Nanobody substitutions against a DUF177 domain-containing protein

A glutamate projects from a helix of this Flavobacteriales DUF177 domain-containing protein, with hydrophobic residues beside it and an acidic loop nearby. The binder is a nanobody facing this site. Every structure here, and every gain, loss or lack of change, is estimated by computation and not measured.

Target: MNDFTVKLGSITSDTGGKSFSFEIKDAFFEAFAFSDIKHVDISARAKLDKDGENIKLNLMIKGQINQLACDICTDELSVEISGETNIIIKTTNEELISTDEIFYIKRSENQIDLKHLIFELIVLNAPKKQQHALDRQGNSTCNKEMIDLVNKYTQIQEKASDDRWDALKKIELK

Starting nanobody: QVQLQESGGGLVQAGGSLRLSCAASGNIVRIIRFGWYRQAPGKEREFVAAIRLSGYTQYADSVKGRFTISRDNAKNTVYLQMNSLKPEDTAVYYCASSNPSYWGQGTQVTVSS

Co-folded model of the target and the binder:
């Protein structure tokens, strides 16, 4: 069972704050079926400290996203990610909206479920481009057989695209 | 930079339904938070609903159980389904993102008794 709930009453000034660790695996994303990220091995750490009437949350992740497709060769790859965010948890009886920096909870609630914040930190730190690393000489480390397949299909696509491009060149633009 | 455009407003009888759409220019996958706000004549703009990237939602007490916010990242669109509409829901409805804050131009919703 993936339980990411932290009881806020356990966070007092005389405890010096509390740290919680979570292991994030593929099952975590069952709650986030809409996510493109499905396969991970990530450690999350949450440190909560009392800050006056508020609680400061430092949330960190480190690990990898697996079973991604390389943008160049389409073969599988894993990418290491890490990230950190700082959030203020405030209690309120008013209808206040949470921001990127402040998370509001009702005063009657004595706990917070960190699962959504962890998911967001993972997505924000996922790579925008996913490619196999270059070697020390700057050469591709992609699987050569996969590169050959991509080049074969790209040549087929370029031939079809060239035919359409030639037709478009005969159309005068205004 | 993200531009937001609301649609789906109109005139509806009390008890009826409307679905507002907020179309965003550009990819919204990494935008953490979208919200709907409304402003009735002579009143301050007020919070209606918000949705985070994770699917976490918040609603104003006045609309809980009647309104549902959702987002479709593939269509770059945020929705507000409004059911059991009341005359006091009459307002201009605005879609907004957070950090940086972008606002749509608004869509009028009028609920007649």
């Amino acid at each position: 069972m993936n339980d990411f709930t932290v009881k806020l009453g356990s966070i007092t000034s005389d405890t010096g704050g509390k740290s919680f660790s979570f292991e994030i695996k593929d099952a975590f994303f069952e709650a986030f079926a809409f996510s493109d990220i499905k396969h991970v091995d990530i450690s999350a750490r949450a440190k909560l400290d009392k800050d006056g009437e508020n609680i400061k949350l430092n949330l960190m992740i480190k690990g990898q996203i697996n079973q991604l497709a390389c943008d160049i060769c389409t073969d599988e790859l894993s990418v290491e990610i890490s990230g950190e965010t700082n959030i203020i948890i405030k209690t309120t009886n008013e209808e206040l909206i949470s921001t990127d920096e402040i998370f509001y909870i009702k005063r009657s609630e004595n706990q917070i479920d960190l699962k959504h914040l962890i998911f967001e930190l993972i997505v924000l730190n996922a790579p925008k481009k996913q490619q196999h690393a270059l070697d020390r000489q700057g050469n591709s480390t992609c699987n050569k057989e996969m590169i050959d397949l991509v080049n074969k299909y790209t040549q087929i696509q370029e031939k079809a695209s060239d035919d359409r491009w030639d037709a478009l060149k005969k159309i005068e633009l205004k | 930079q993200v531009q937001l455009q609301e649609s789906g407003g109109g005139l509806v009888q009390a008890g009826g339904s409307l679905r507002l759409s907020c179309a965003a220019s550009g990819n919204i996958v990494r935008i953490i938070r979208f919200g709907w706000y409304r402003q009735a004549p002579g009143k301050e703009r007020e919070f209606v609903a918000a949705i985070r990237l994770s699917g976490y939602t918040q609603y104003a007490d006045s609309v809980k159980g009647r309104f549902t916010i959702s987002r479709d990242n593939a269509k770059n669109t945020v929705y507000l389904q409004m059911n059991s509409l009341k005359p006091e829901d009459t307002a201009v409805y605005y879609c907004a993102s957070s950090n940086p804050s972008y606002w749509g131009q608004g869509t009028q919703v009028t609920v007649s008794s």

Numbering runs sequentially along each chain, without an antibody scheme. Initially the nanobody's CDR2 meets the target helix around Glu120, while CDR1 reaches target Leu124 and the loop from Ile97 to Asp100. Substitutions are always in the binder, and each mutant is made from, and compared with, the best design so far.

The first mutant has lysine in place of Arg30 (CDR1), asparagine in place of Ser54 (CDR2) and alanine in place of Asn99 (CDR3). The predicted effect is strongly negative, and no reliable complex forms. The original side chains hydrogen-bond to the target: Arg30 to the backbone around Leu124, Ser54 to His116 and Glu120, and Asn99 to Asp100. Disturbing them together may cost too much.

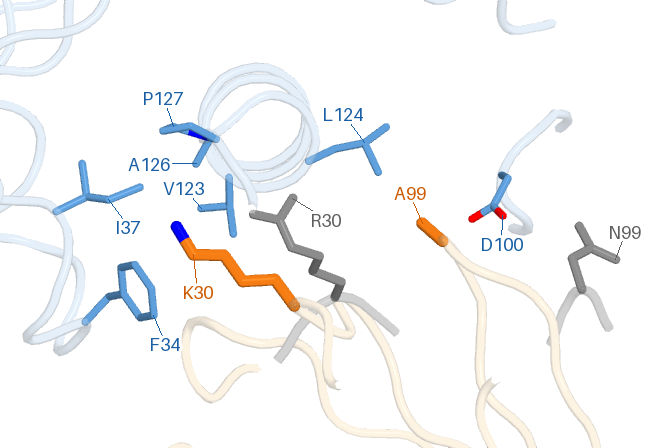
Lysine for Arg30 and alanine for Asn99 near target Asp100, Val123 and Leu124, with old side chains gray, new ones orange and target residues blue. Dashes in these pictures mark polar contacts in a single prediction; the text follows the consensus of the predictions, so the two can differ.

Valine in place of Ile32 (CDR1), with arginine in place of Tyr56 (CDR2), underperforms badly in silico and gives no dependable pose. Ile32 rests against target Asp100 and Leu124, and Tyr56 against Phe103 and His116. Valine shortens one packing side chain, while arginine brings charge to an aromatic patch; either could be responsible.

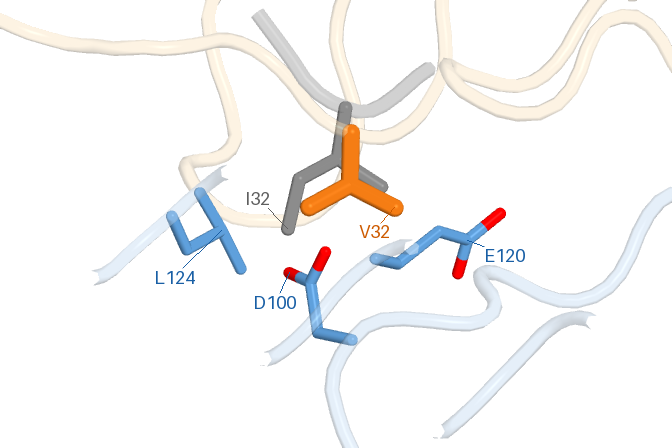
Valine for Ile32, with target Asp100, Glu120 and Leu124.

With asparagine in place of Val29 (CDR1) and leucine in place of Tyr56, computed binding goes up. Position 29 only grazes target Val123, before and after. Leucine keeps the tyrosine's contacts with target Phe103 and His116, suggesting that an aliphatic side chain suffices. Hydrogen bonds from Ser54 to target His116 and from Asn99 to target Asp100 disappear, so the contacts do not explain the gain. Both substitutions carry forward.

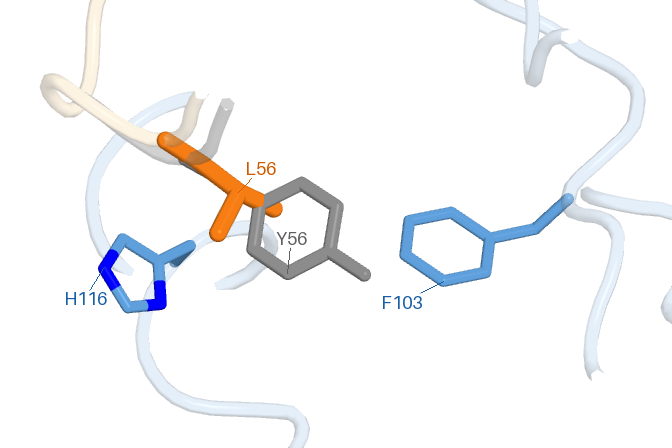
Leucine for Tyr56, with target Phe103 and His116.

Phenylalanine in place of Ile31 (CDR1), together with lysine in place of Arg52 and phenylalanine in place of Tyr59 (both CDR2), is predicted to be severely damaging. The placement becomes uncertain. Of the original residues, only Arg52 steadily touches the target, forming a salt bridge with Glu120 and a hydrogen bond to the Thr99 backbone. Lysine keeps the charge but may not span both partners as arginine's branched tip does.

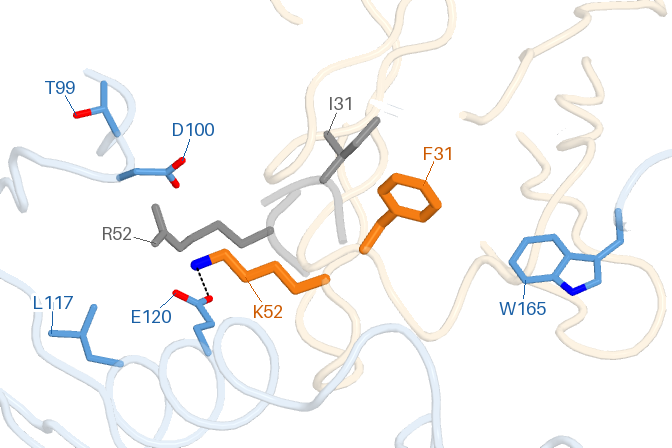
Lysine for Arg52 and phenylalanine for Ile31, with target Thr99, Asp100 and Glu120.

A mutant with asparagine in place of Ser54 and isoleucine in place of Pro100 (CDR3) is far inferior by the score, with no credible docking. Binder Pro100 has no lasting target contact, whereas Ser54 nestles against target His116, Phe119 and Glu120, bonding to the glutamate through both backbone and hydroxyl. Asparagine may be too large there, although removing proline could also alter CDR3.

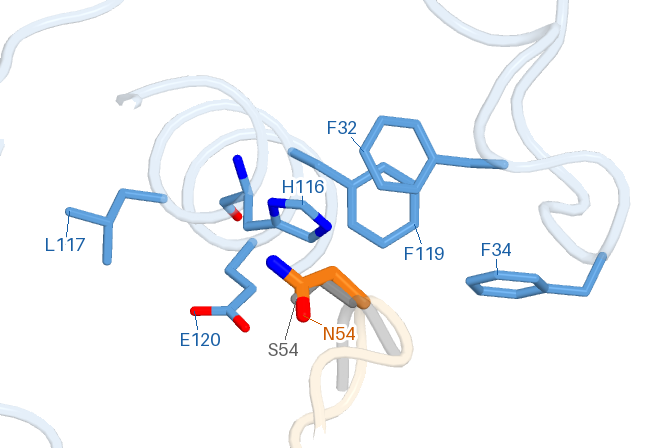
Asparagine for Ser54, overlaid on the earlier design's pose, with target His116, Phe119 and Glu120.

Computed binding drops sharply with tyrosine in place of Ile31, arginine in place of Leu53 (CDR2) and threonine in place of Ser98 (CDR3). No trustworthy complex emerges. Ile31 makes no steady contact and Ser98 just brushes target Asp100, but Leu53 lies against target Glu120 and Val123. Despite the nearby acid, arginine may suit this partly hydrophobic surface poorly.

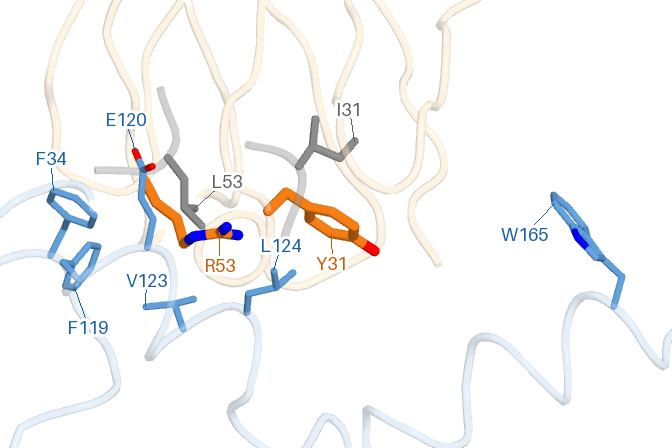
Arginine for Leu53 and tyrosine for Ile31, with target Glu120, Val123 and Leu124.

Isoleucine in place of Asn27 (CDR1), methionine in place of Ser54 and threonine in place of Gln58 (CDR2) have a large negative predicted effect, leaving the pose unresolved. Asn27 has no stable target partner. Methionine lacks the hydroxyl that bonds to target Glu120, and threonine may be too short to copy Gln58's bond to the backbone of target Ser98.

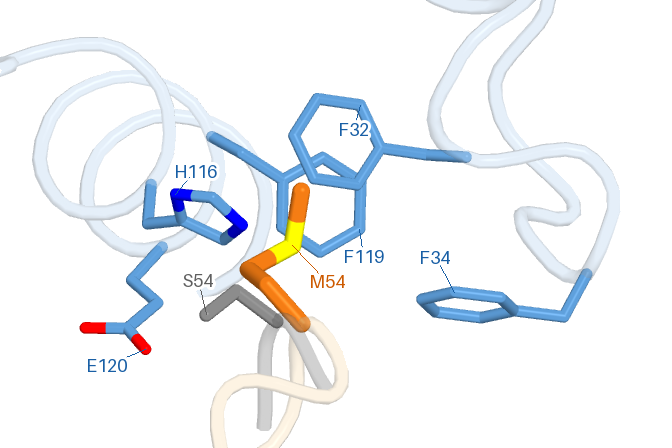
Methionine for Ser54, overlaid on the earlier design's pose, with target His116, Phe119 and Glu120.

Glutamine in place of Ile31, paired with threonine in place of Ser54, also underperforms heavily in silico and finds no convincing position. Threonine retains a hydroxyl, but its extra methyl may crowd the target helix. Ile31 could matter to the shape of CDR1 even without a steady target contact.

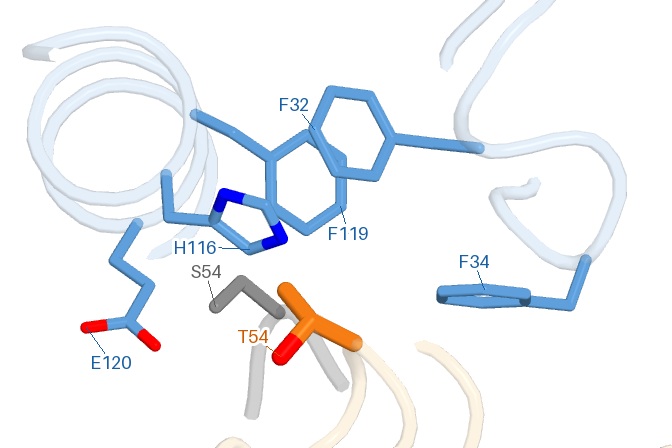
Threonine for Ser54, with target His116, Phe119 and Glu120.

Asparagine in place of Ser54, now with arginine in place of Ser98, is predicted to be very damaging. Again the complex is undefined. Binder Ser98 only skims target Asp100, and offering that acid a positive charge does not rescue the mutant. The recurring loss of Ser54's close fit at target Glu120 is a likely cause.

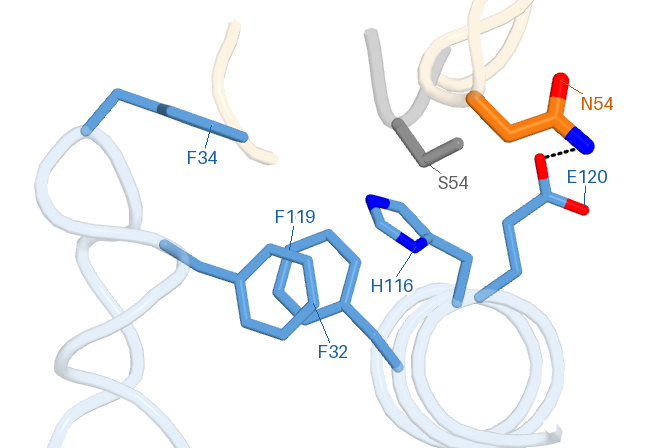
Asparagine for Ser54, with target Phe32, Phe34, Phe119 and Glu120.

Threonine in place of Arg33 (CDR1), tyrosine in place of Gln58 and glutamate in place of Ser101 (CDR3) are together predicted to be advantageous. Arg33 and Gln58 both give up hydrogen bonds to the backbone of target Ser98. Thr33 lightly touches the target loop, Tyr58 lies against target Ile97, and Leu53 now also reaches target Leu124. Position 101 stays without steady contact. Added hydrophobic packing plausibly outweighs the lost bonds, and all three substitutions are kept.

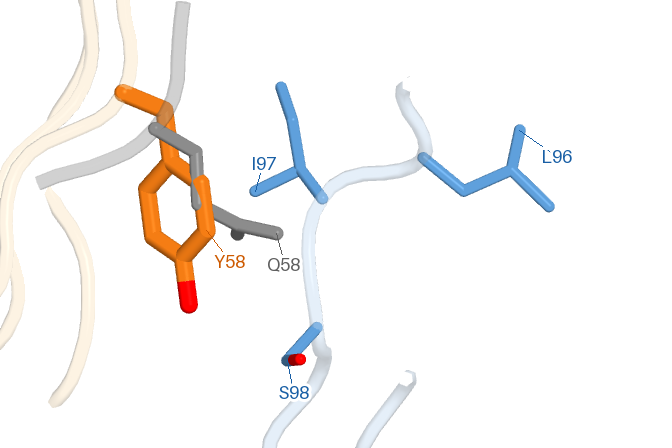
Tyrosine for Gln58, with target Leu96, Ile97 and Ser98.

The mutant with glycine in place of both Arg30 and Ser98 outperforms the best design so far in silico. Arg30's packing on target Leu124 dwindles to a light touch, position 98 still only grazes target Asp100, and Asn99 stops packing against that aspartate. However, the backbones of Ile32 and Thr33 now hydrogen-bond to it, and Ile32 gains contact with target Glu120. Less bulk or more flexibility may let CDR1 settle closer. Both glycines carry forward.

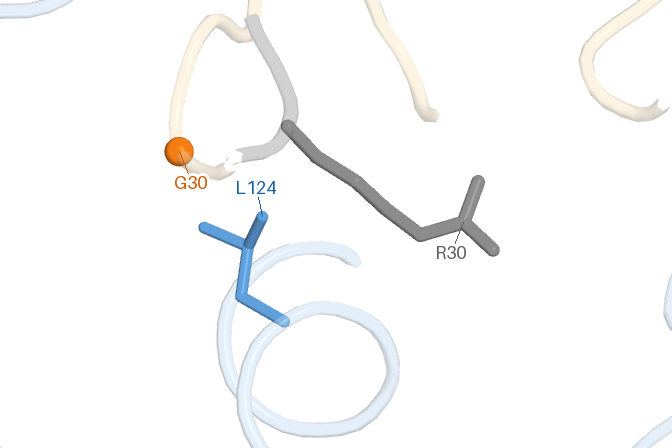
Glycine for Arg30 near target Leu124, with the earlier binder overlaid on the mutant's pose.

With phenylalanine in place of Leu53 and histidine in place of Gly98, computed binding goes down steeply. Phe53 keeps leucine's contacts and adds target Phe119, while His98 trades a faint touch on target Asp100 for packing on Ile97. Yet Ile32 loses its bond to target Asp100 and its contact with Glu120, Asn29 loses a bond to target Lys128, and binder Asp61 approaches the like-charged target Glu95. The larger rings seem to shift the nanobody at CDR1's expense.

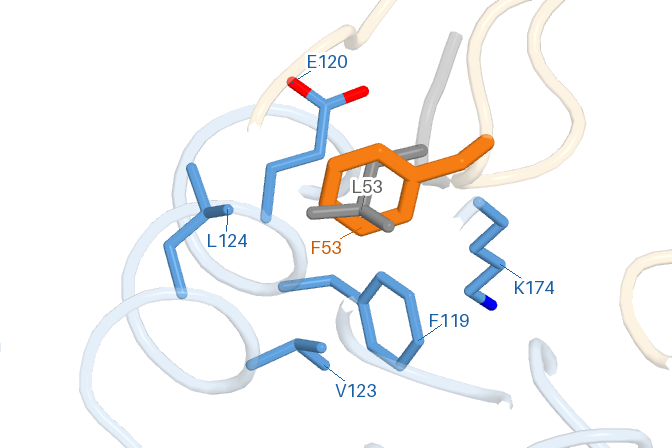
Phenylalanine for Leu53, with target Phe119, Glu120, Val123 and Leu124.

Valine in place of Thr33 and serine in place of Leu53 give a mutant that is much inferior by the score and cannot be placed reliably. Valine resembles threonine in shape but lacks the hydroxyl that bonds to target Asp100. Serine probably covers too little of target Val123 and Leu124.

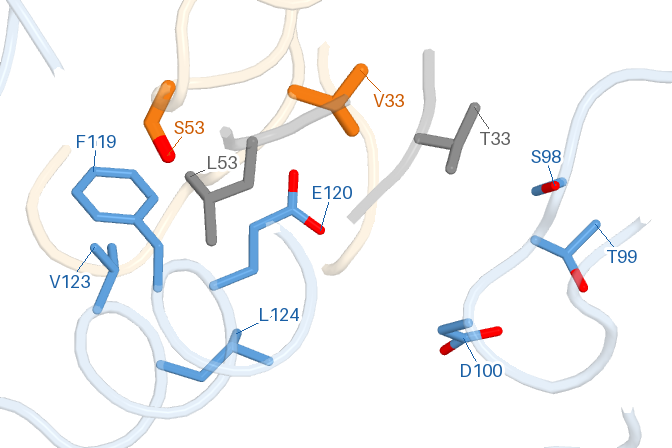
Serine for Leu53 and valine for Thr33, with target Asp100, Val123 and Leu124.

For threonine in place of Ser54 with glutamine in place of Gly98, the predicted effect is strongly negative, and no clear binding mode remains. Both add bulk, one beside target Glu120 and the other near Asp100, so crowding at either spot is possible.

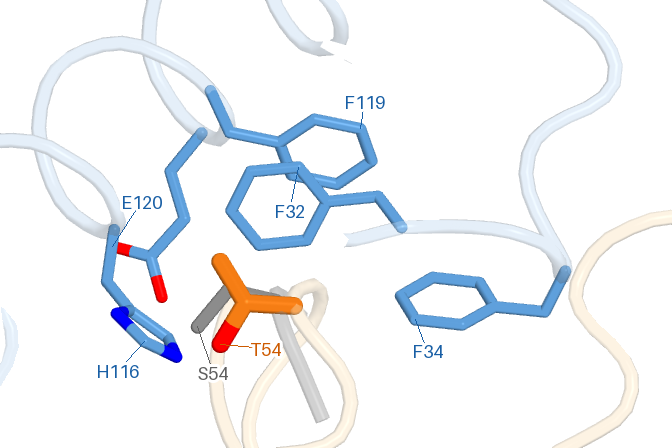
Threonine for Ser54, with target Phe34, His116, Phe119 and Glu120.

Proline in place of Ile32, with valine in place of Ser54, underperforms by a wide margin in silico and yields no settled pose. Proline has no backbone NH to donate to target Asp100, and valine has no hydroxyl for target Glu120. The pair thus probably weakens the hold on both acids.

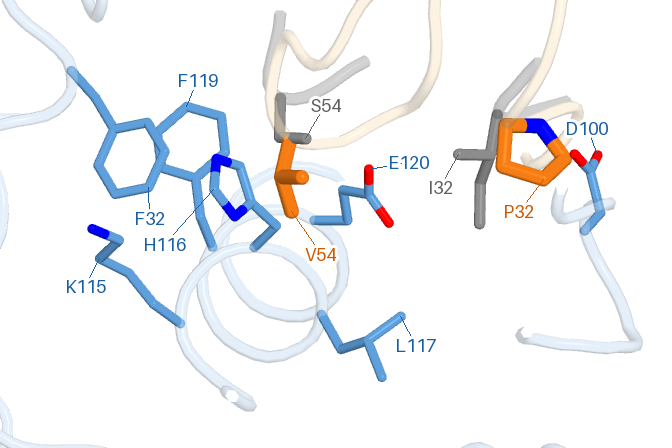
Valine for Ser54 and proline for Ile32, overlaid on the earlier design's pose, with target Asp100, His116 and Glu120.

Phenylalanine in place of Ile32 and lysine in place of Asn99 are predicted to be highly damaging. Phe32 preserves the packing on target Asp100, Glu120 and Leu124. Lys99 forms salt bridges with target Asp100 and Glu101, and binder Lys64 adds one with target Glu95. But Asn99's hydrogen bonds to the target loop vanish, as do those from positions 32 and 33 to Asp100. The new charge pairs apparently cannot make up for that network.

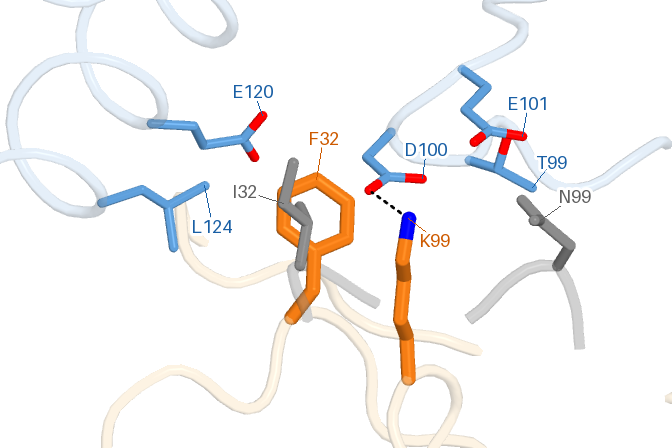
Phenylalanine for Ile32 and lysine for Asn99, with target Asp100, Glu101, Glu120 and Leu124.

The best design overall is the double-glycine mutant, carrying Asn29, Gly30, Thr33, Leu56, Tyr58, Gly98 and Glu101. It is far superior to the start by the score, and its interface is modelled with confidence.

Final nanobody: QVQLQESGGGLVQAGGSLRLSCAASGNINGIITFGWYRQAPGKEREFVAAIRLSGLTYYADSVKGRFTISRDNAKNTVYLQMNSLKPEDTAVYYCASGNPEYWGQGTQVTVSS

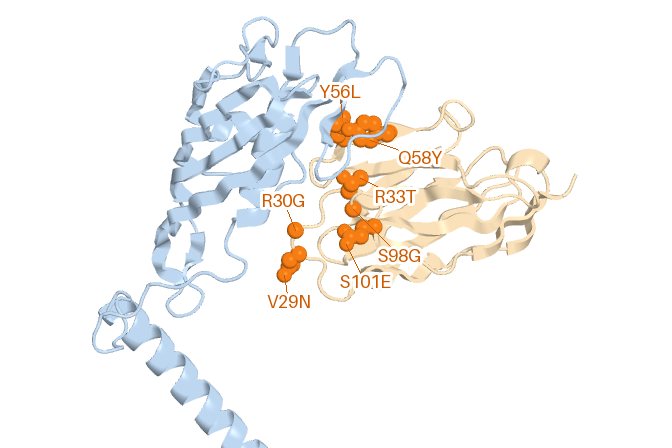
The final complex, with the target pale blue, the binder pale orange and side chains that differ from the start as orange spheres.

The predictions favor a binder that holds both target Glu120 and the loop around Asp100, though no substitution is tested alone. Glu120 pairs with arginine at binder position 52 and a small hydroxyl side chain, serine, at 54. Asp100 takes hydrogen bonds from the Ile32 and Thr33 backbones, the Thr33 hydroxyl and Asn99. Medium-sized aliphatic residues at 32 and 53 cover the helix near target Leu124, tyrosine at 58 and framework Phe47 cover target Ile97, and Asn29 bonds to target Lys128. Glycine is favored at 30 and 98. The computed results argue against enlarging Ser54, replacing Ile31, putting charge at 53 or 56, and adding rings or salt bridges at the cost of CDR1's hydrogen bonds to Asp100.